An arginine in a loop is the landmark of this site on a type II secretion system protein from Thermus thermophilus. Around it lie small polar residues and a hydrophobic patch of leucine and methionine.

Target sequence: MYDPLSDAVSRTEGYLKQVRAKAMATTSAYRVSVNGNRLEAAYAGTCRSPSFTPDPALQMELPQGVSAALTPGGAALCFTSRGLLMLLNGGSYTGEPILTLRDTPGRSKALKLLLGGGVVRQ

The starting design is an 86-residue minibinder: DEEDIKERILDKLDRAEREVMENPNSDYAGYLERYFREAREEIEDGSRKSLRRARNIIRELADLIDYLYEQYGNDKLRKIRRELRD

This is the structural model for those sequences.
Amino acid sequence: MYDPLSDAVSRTEGYLKQVRAKAMATTSAYRVSVNGNRLEAAYAGTCRSPSFTPDPALQMELPQGVSAALTPGGAALCFTSRGLLMLLNGGSYTGEPILTLRDTPGRSKALKLLLGGGVVRQ
Amino acid sequence: DEEDIKERILDKLDRAEREVMENPNSDYAGYLERYFREAREEIEDGSRKSLRRARNIIRELADLIDYLYEQYGNDKLRKIRRELRD
Repeated sequence: MYDPLSDAVSRTEGYLKQVRAKAMATTSAYRVSVNGNRLEAAYAGTCRSPSFTPDPALQMELPQGVSAALTPGGAALCFTSRGLLMLLNGGSYTGEPILTLRDTPGRSKALKLLLGGGVVRQ
Repeated sequence: DEEDIKERILDKLDRAEREVMENPNSDYAGYLERYFREAREEIEDGSRKSLRRARNIIRELADLIDYLYEQYGNDKLRKIRRELRD
């Protein structure tokens, strides 16, 4: 039986691992931004570069009826060239970022992002 | 002169790494050690390509140390950040 939320969790986990691998393979920083039903990647020399170049090959749409949000809101994820995780535009947030997926009925599942670049289902 | 510049950069890196390693309660020390090691290797190689790679590694290391300072508030990370900027 197809479950869009479970599918979204699996796809998002794989996507994040793919972006991290690309950052390491190209020795570039890769930023991941969340835009409702879409995850977008862009690269630069370092995570705190003033501008990033979009990578159209690393865009992912979530299944219909599923949206994503990052905690803290307005932030972005960034994998360094060595696969470590930084949080961009996180303000005063001092915890591990959480990526929450929510379906239309209101169920949610979350992924926690670790400094070492790992992704943990919650 | 080129050798002197190389030695100054290596000395800065060694000092910064020693300060990182003096923080034994650091979940991030091993990750930072990798950056220090790779930067040192590229500087010791000394080619133009290697020095460009080293510069990028050090820039990323400095960004990472700034981030870790924001997360953990460790005053030693602030000092290391200043050393890497110079």

All structures and effects described here are computed, with each predicted complex assessed at its interface, and none is measured.

At the start, the binder's second helix faces that arginine, target R82, along with L84 and L115. Its third helix runs past target T46, R48, S81 and M86 toward Y93. Each variant is built on the best design so far and compared with it.

What happens with Y31T, in the binder's second helix?

Prediction: A large loss of binding is expected. Y31 rests against target L84, L115 and G116, whereas the threonine variant cannot be placed reliably on the target. A short, branched side chain probably cannot cover this hydrophobic patch as a ring does. Y31 stays.

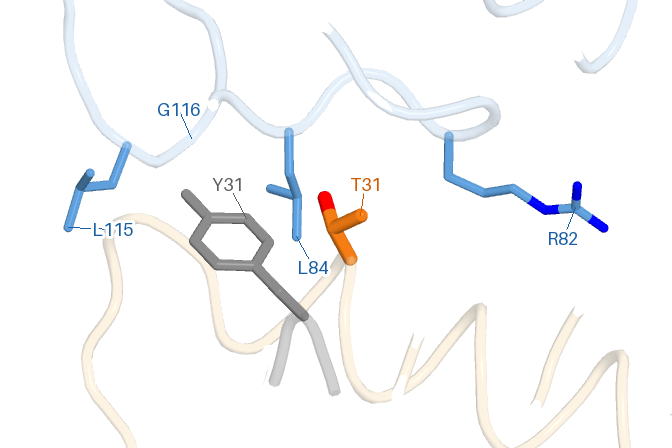
Y31T is shown with the old side chain in gray, the new one in orange, and target R82, L84, L115 and G116 in blue. The close-ups each come from a single predicted structure, whose polar contacts are dashed; the text follows the consensus of the predictions, so the two can differ.

How does E60K/L64M, in the third helix, fare?

Prediction: The pair is predicted to impair binding severely. E60 hydrogen-bonds to the side chain and backbone of target S81, while L64 lies against target L84 and M86. The variant has no dependable modelled arrangement. Lysine cannot accept hydrogen bonds as glutamate does, a plausible cause, though the methionine may contribute. Neither is kept.

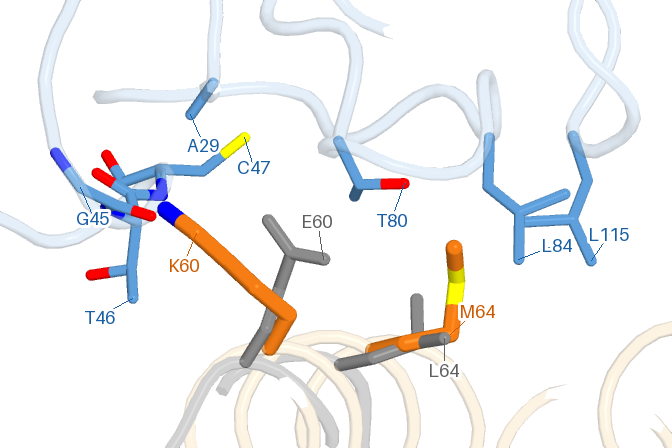
E60K/L64M is overlaid on the earlier design's pose, near target residues including T46, T80 and L84.

What follows when Y31F/Y67F removes a hydroxyl from each of these helices?

Prediction: The change is predicted to be deleterious. F67 keeps the tyrosine's packing against target M86 and L87. F31 still meets target L84 and G116 but loses L115, and binder L64 loses its contact with target L84. Looser packing may explain the result, although neither mutation is tested alone. Both tyrosines remain.

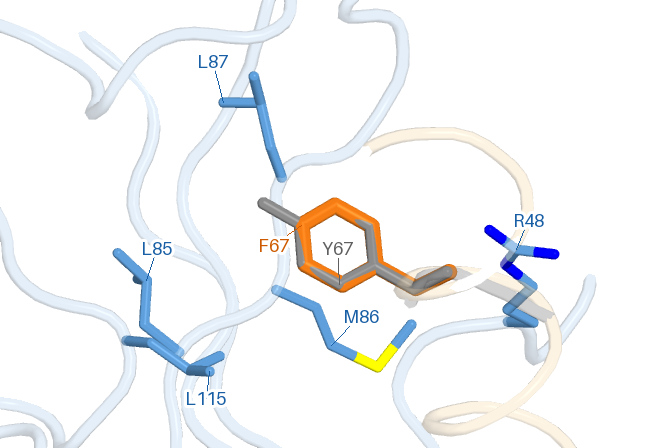
Y67F appears with target R48, L85, M86, L87 and L115.

What does shortening a third-helix amide with Q71N do?

Prediction: It is predicted to diminish binding. Q71 hydrogen-bonds to the backbone of target Y93 and leans on T94, but N71 only grazes that loop. Asparagine offers the same chemistry on a chain one carbon shorter, so reach is the likely problem. Q71 is retained.

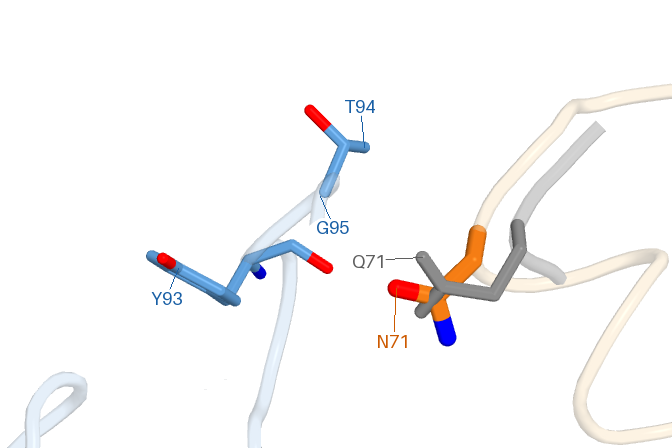
Q71N is drawn beside target Y93, T94 and G95.

What is the effect of N56H, also in the third helix?

Prediction: This mutation is predicted to improve binding. N56 has no lasting contact with the target, whereas H56 hydrogen-bonds to the backbone of target G45, probably because its ring carries a polar nitrogen farther out. Binder E60 also gains packing against target T46, and binder D63 gains a hydrogen bond to the target's R48 backbone and contact with M86. These gains appear to outweigh the loss of binder Q71's bond to target Y93. N56H is carried forward.

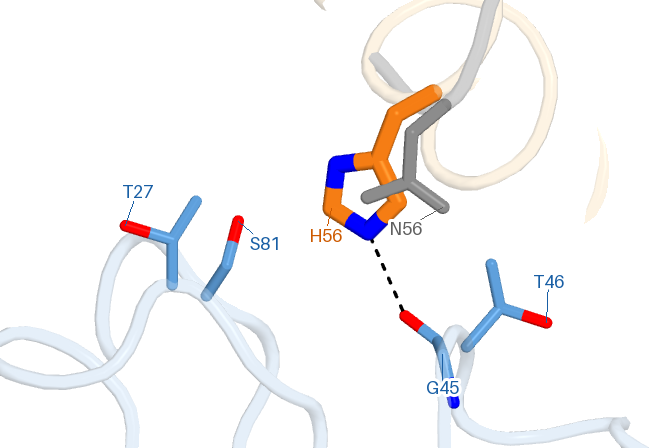
N56H is shown with target T27, G45, T46 and S81.

How does the design respond to D27E, in a binder loop?

Prediction: The swap is predicted to be neutral. Aspartate and glutamate alike merely brush target L115, and a longer acidic side chain presumably has little to offer a leucine. D27 stays.

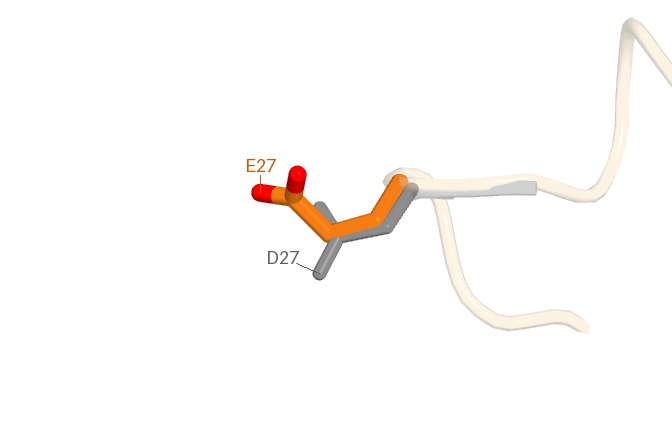
D27E is shown with no target residue near enough to draw.

What comes of R59M, in the third helix?

Prediction: Binding is predicted to be essentially unchanged. In the best design so far, R59 only skims target T46, while M59 settles against it. The added contact with a small side chain may be too modest to matter, and the mutation is not adopted.

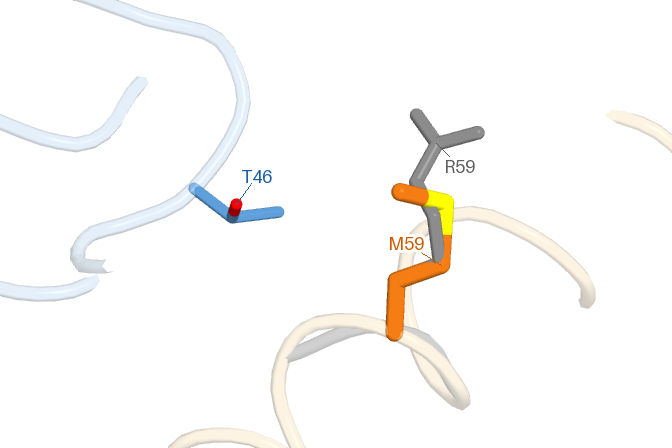
R59M appears next to target T46.

What if Y67G is made in the same helix?

Prediction: It is predicted to be very harmful. Y67 covers target M86 and L87, and with glycine there the model finds no convincing way to seat the binder. Glycine removes the ring's packing surface and also tends to destabilize helices, so either effect could be responsible. Y67 is kept.

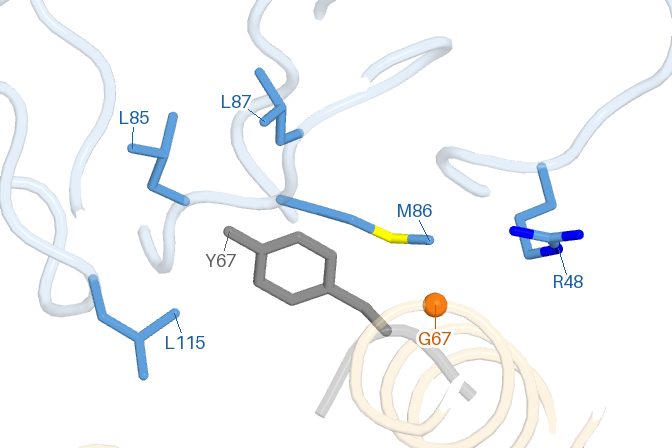
Y67G is drawn with target R48, L85, M86, L87 and L115.

Where does E38Y, in the second helix, leave the design?

Prediction: The result is a steep predicted loss. E38 forms a salt bridge with target R82, while the tyrosine variant's position on the target is uncertain. An aromatic ring can stack against arginine, but here it seems a poor substitute for a negative charge. E38 remains.

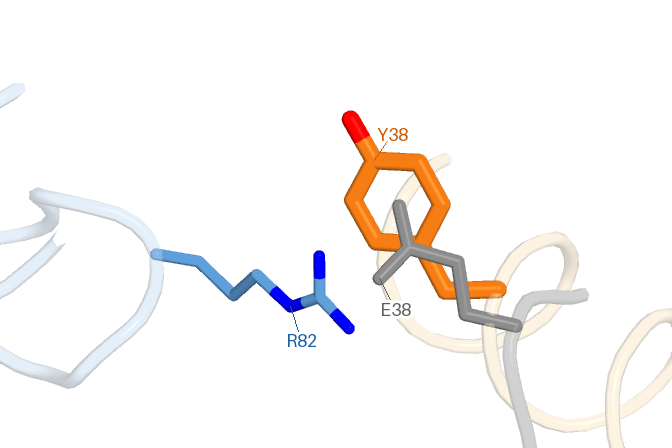
E38Y is shown beside target R82.

What does L68M change in the third helix?

Prediction: It is predicted to be harmless, with no clear benefit. L68 touches target L115, whereas M68 finds no consistent partner. Elsewhere, binder L64 picks up target T80 and binder D63 loses target M86. The leucine's contact appears dispensable, or is offset by these shifts. The design keeps L68.

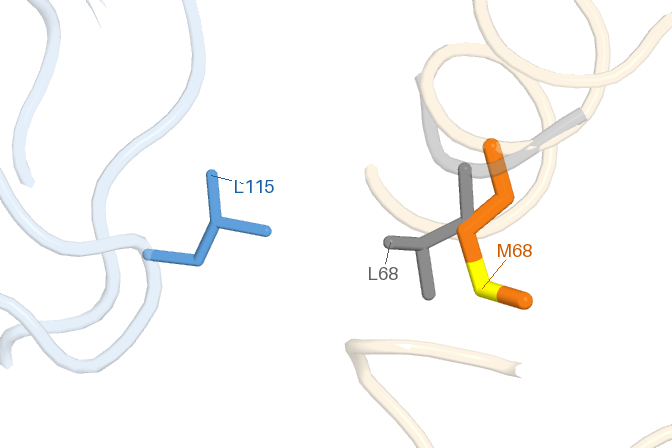
L68M appears with target L115.

How does R34W/E60T, spanning the second and third helices, turn out?

Prediction: Together these are predicted to diminish binding sharply. R34 lies against target R82 despite their like charges, and E60 hydrogen-bonds to target S81 while contacting T46 and T80. No trustworthy complex emerges for the variant. Threonine may be too short to replace glutamate, or tryptophan too bulky for its place, and the pair cannot separate these explanations. Both are dropped.

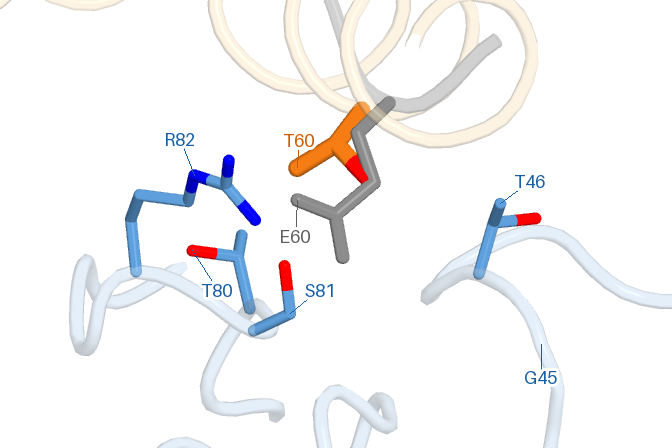
E60T is superimposed on the earlier design's pose, with target G45, T46, T80, S81 and R82.

What about R34M/R55E, in the same helices?

Prediction: This pair is predicted to boost binding greatly. M34 preserves the packing against target R82 without placing a positive charge beside it, which plausibly relieves repulsion. Binder position 55 makes no sustained target contact as either arginine or glutamate, but its charge reversal could matter at a distance, so the credit cannot be assigned to one mutation. The gain comes even though binder I57 loses contact with target R82 and binder D66 loses a salt bridge to target R48. Both mutations are carried forward.

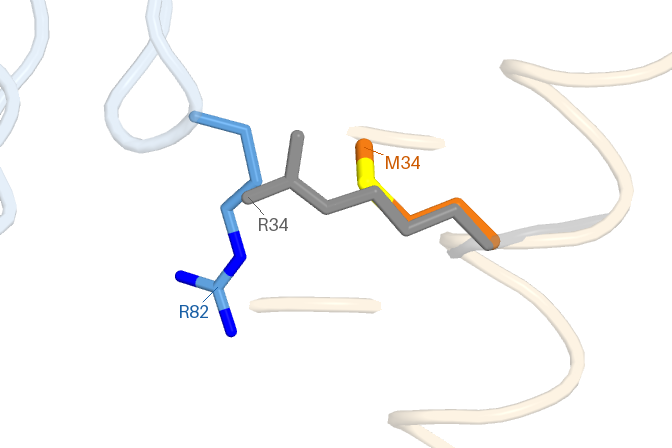
R34M is drawn alongside target R82.

What results from trimming a third-helix side chain with I65A?

Prediction: The mutation is predicted to be beneficial. Neither isoleucine nor alanine engages the target steadily, so the contacts do not explain the gain. Alanine's strong preference for helices is one possible reason. I65A joins the best design so far.

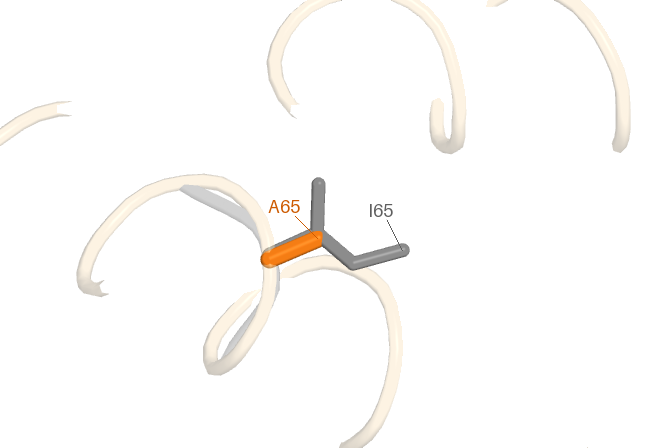
I65A is shown without target residues, as none is close enough.

How does E60K behave on its own?

Prediction: It is predicted to be strongly deleterious. E60 fits against target T46, T80 and S81, and the lysine variant has no reliable docked position. The hydroxyl and backbone of target S81 likely need a hydrogen-bond acceptor, and a positive charge near target R82 may add repulsion. In this background, E60K produces a large predicted loss without L64M. E60 stays.

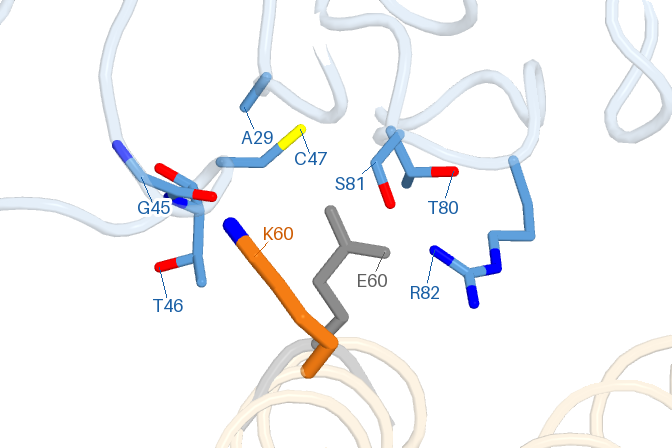
E60K is laid over the earlier design's pose, among target residues including T46, T80, S81 and R82.

What happens when D63W/Y67L alters the third helix?

Prediction: A major predicted loss follows. D63 hydrogen-bonds to target T46 and the R48 backbone, and Y67 sits against target M86 and L87. The model cannot place this variant with confidence. Tryptophan probably cannot reproduce the compact carboxylate's bonds, and leucine offers less surface than tyrosine, but their shares are unknown. Neither is adopted.

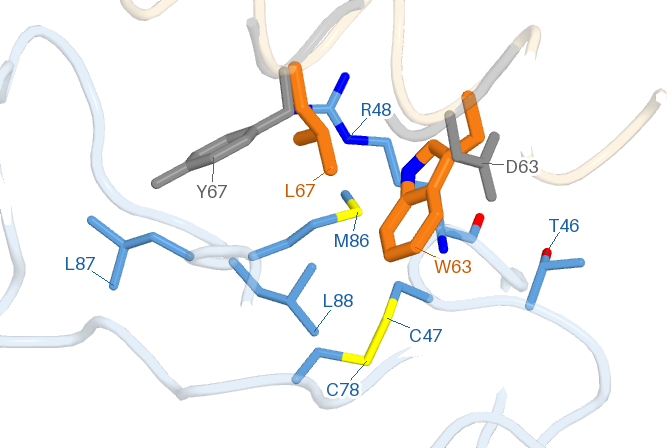
D63W/Y67L is overlaid on the earlier design's pose, with target residues including T46, R48, M86 and L87.

How does E60Q/L64I, in that same helix, compare?

Prediction: It is predicted to impair binding greatly. E60 bonds to target S81 and L64 rests on target L84, but the variant yields no well-defined complex. Both replacements roughly preserve size, which suggests that the glutamate's charge, the leucine's shape or both matter. The variant is set aside.

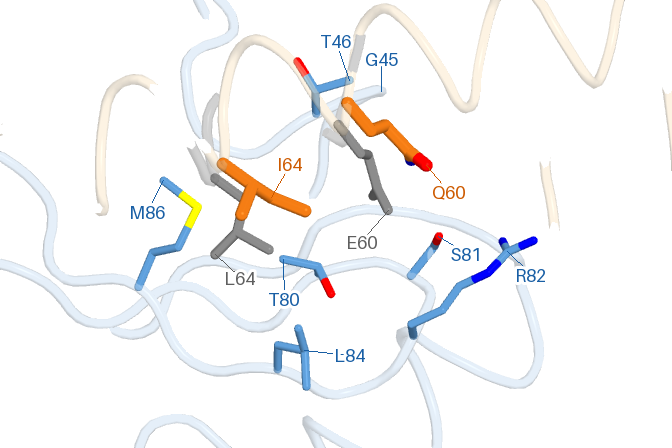
E60Q/L64I is superimposed on the earlier design's pose, near target residues including T80, S81, R82 and L84.

The best design overall carries R34M/R55E/N56H/I65A and is predicted to bind far better than the start: DEEDIKERILDKLDRAEREVMENPNSDYAGYLEMYFREAREEIEDGSRKSLRRAEHIIRELADLADYLYEQYGNDKLRKIRRELRD

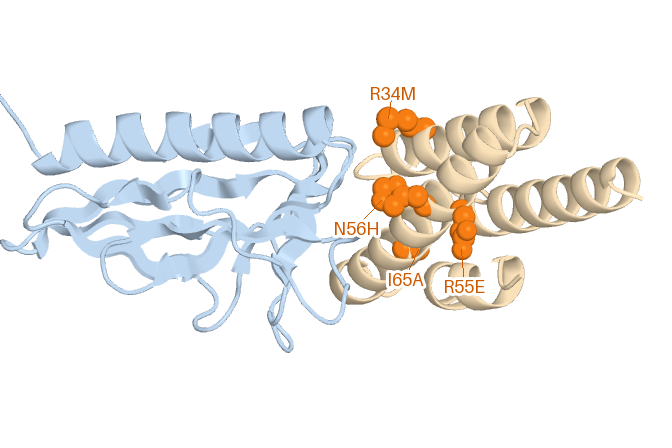
The whole final complex shows the target in pale blue and the binder in pale orange, with side chains that differ from the start as orange spheres.

For this target, the predictions favor acidic binder residues facing the polar loops: E38 paired with target R82, and E60 hydrogen-bonded to target S81. Binder D63 and E70 extend that pattern to target T46 and R48, and Y35 bonds to target T80, though none of these is tested alone. Over the hydrophobic surface they favor tyrosines, with Y31 on target L84, L115 and G116 and Y67 on target M86 and L87, alongside binder L64.

At the edges, they favor polar side chains long enough to reach the target's backbone, as H56 does at G45 and Q71 does at Y93 and G95 in the final design. They also favor uncharged M34 beside target R82 in combination with E55, and alanine at binder position 65. Binder positions 27, 59 and 68 tolerate the replacements tried. The changes to avoid, by these predictions, are removing the ring at 31 or 67, shortening 71, and giving up the negative charge at 38 or 60, especially for a lysine at 60.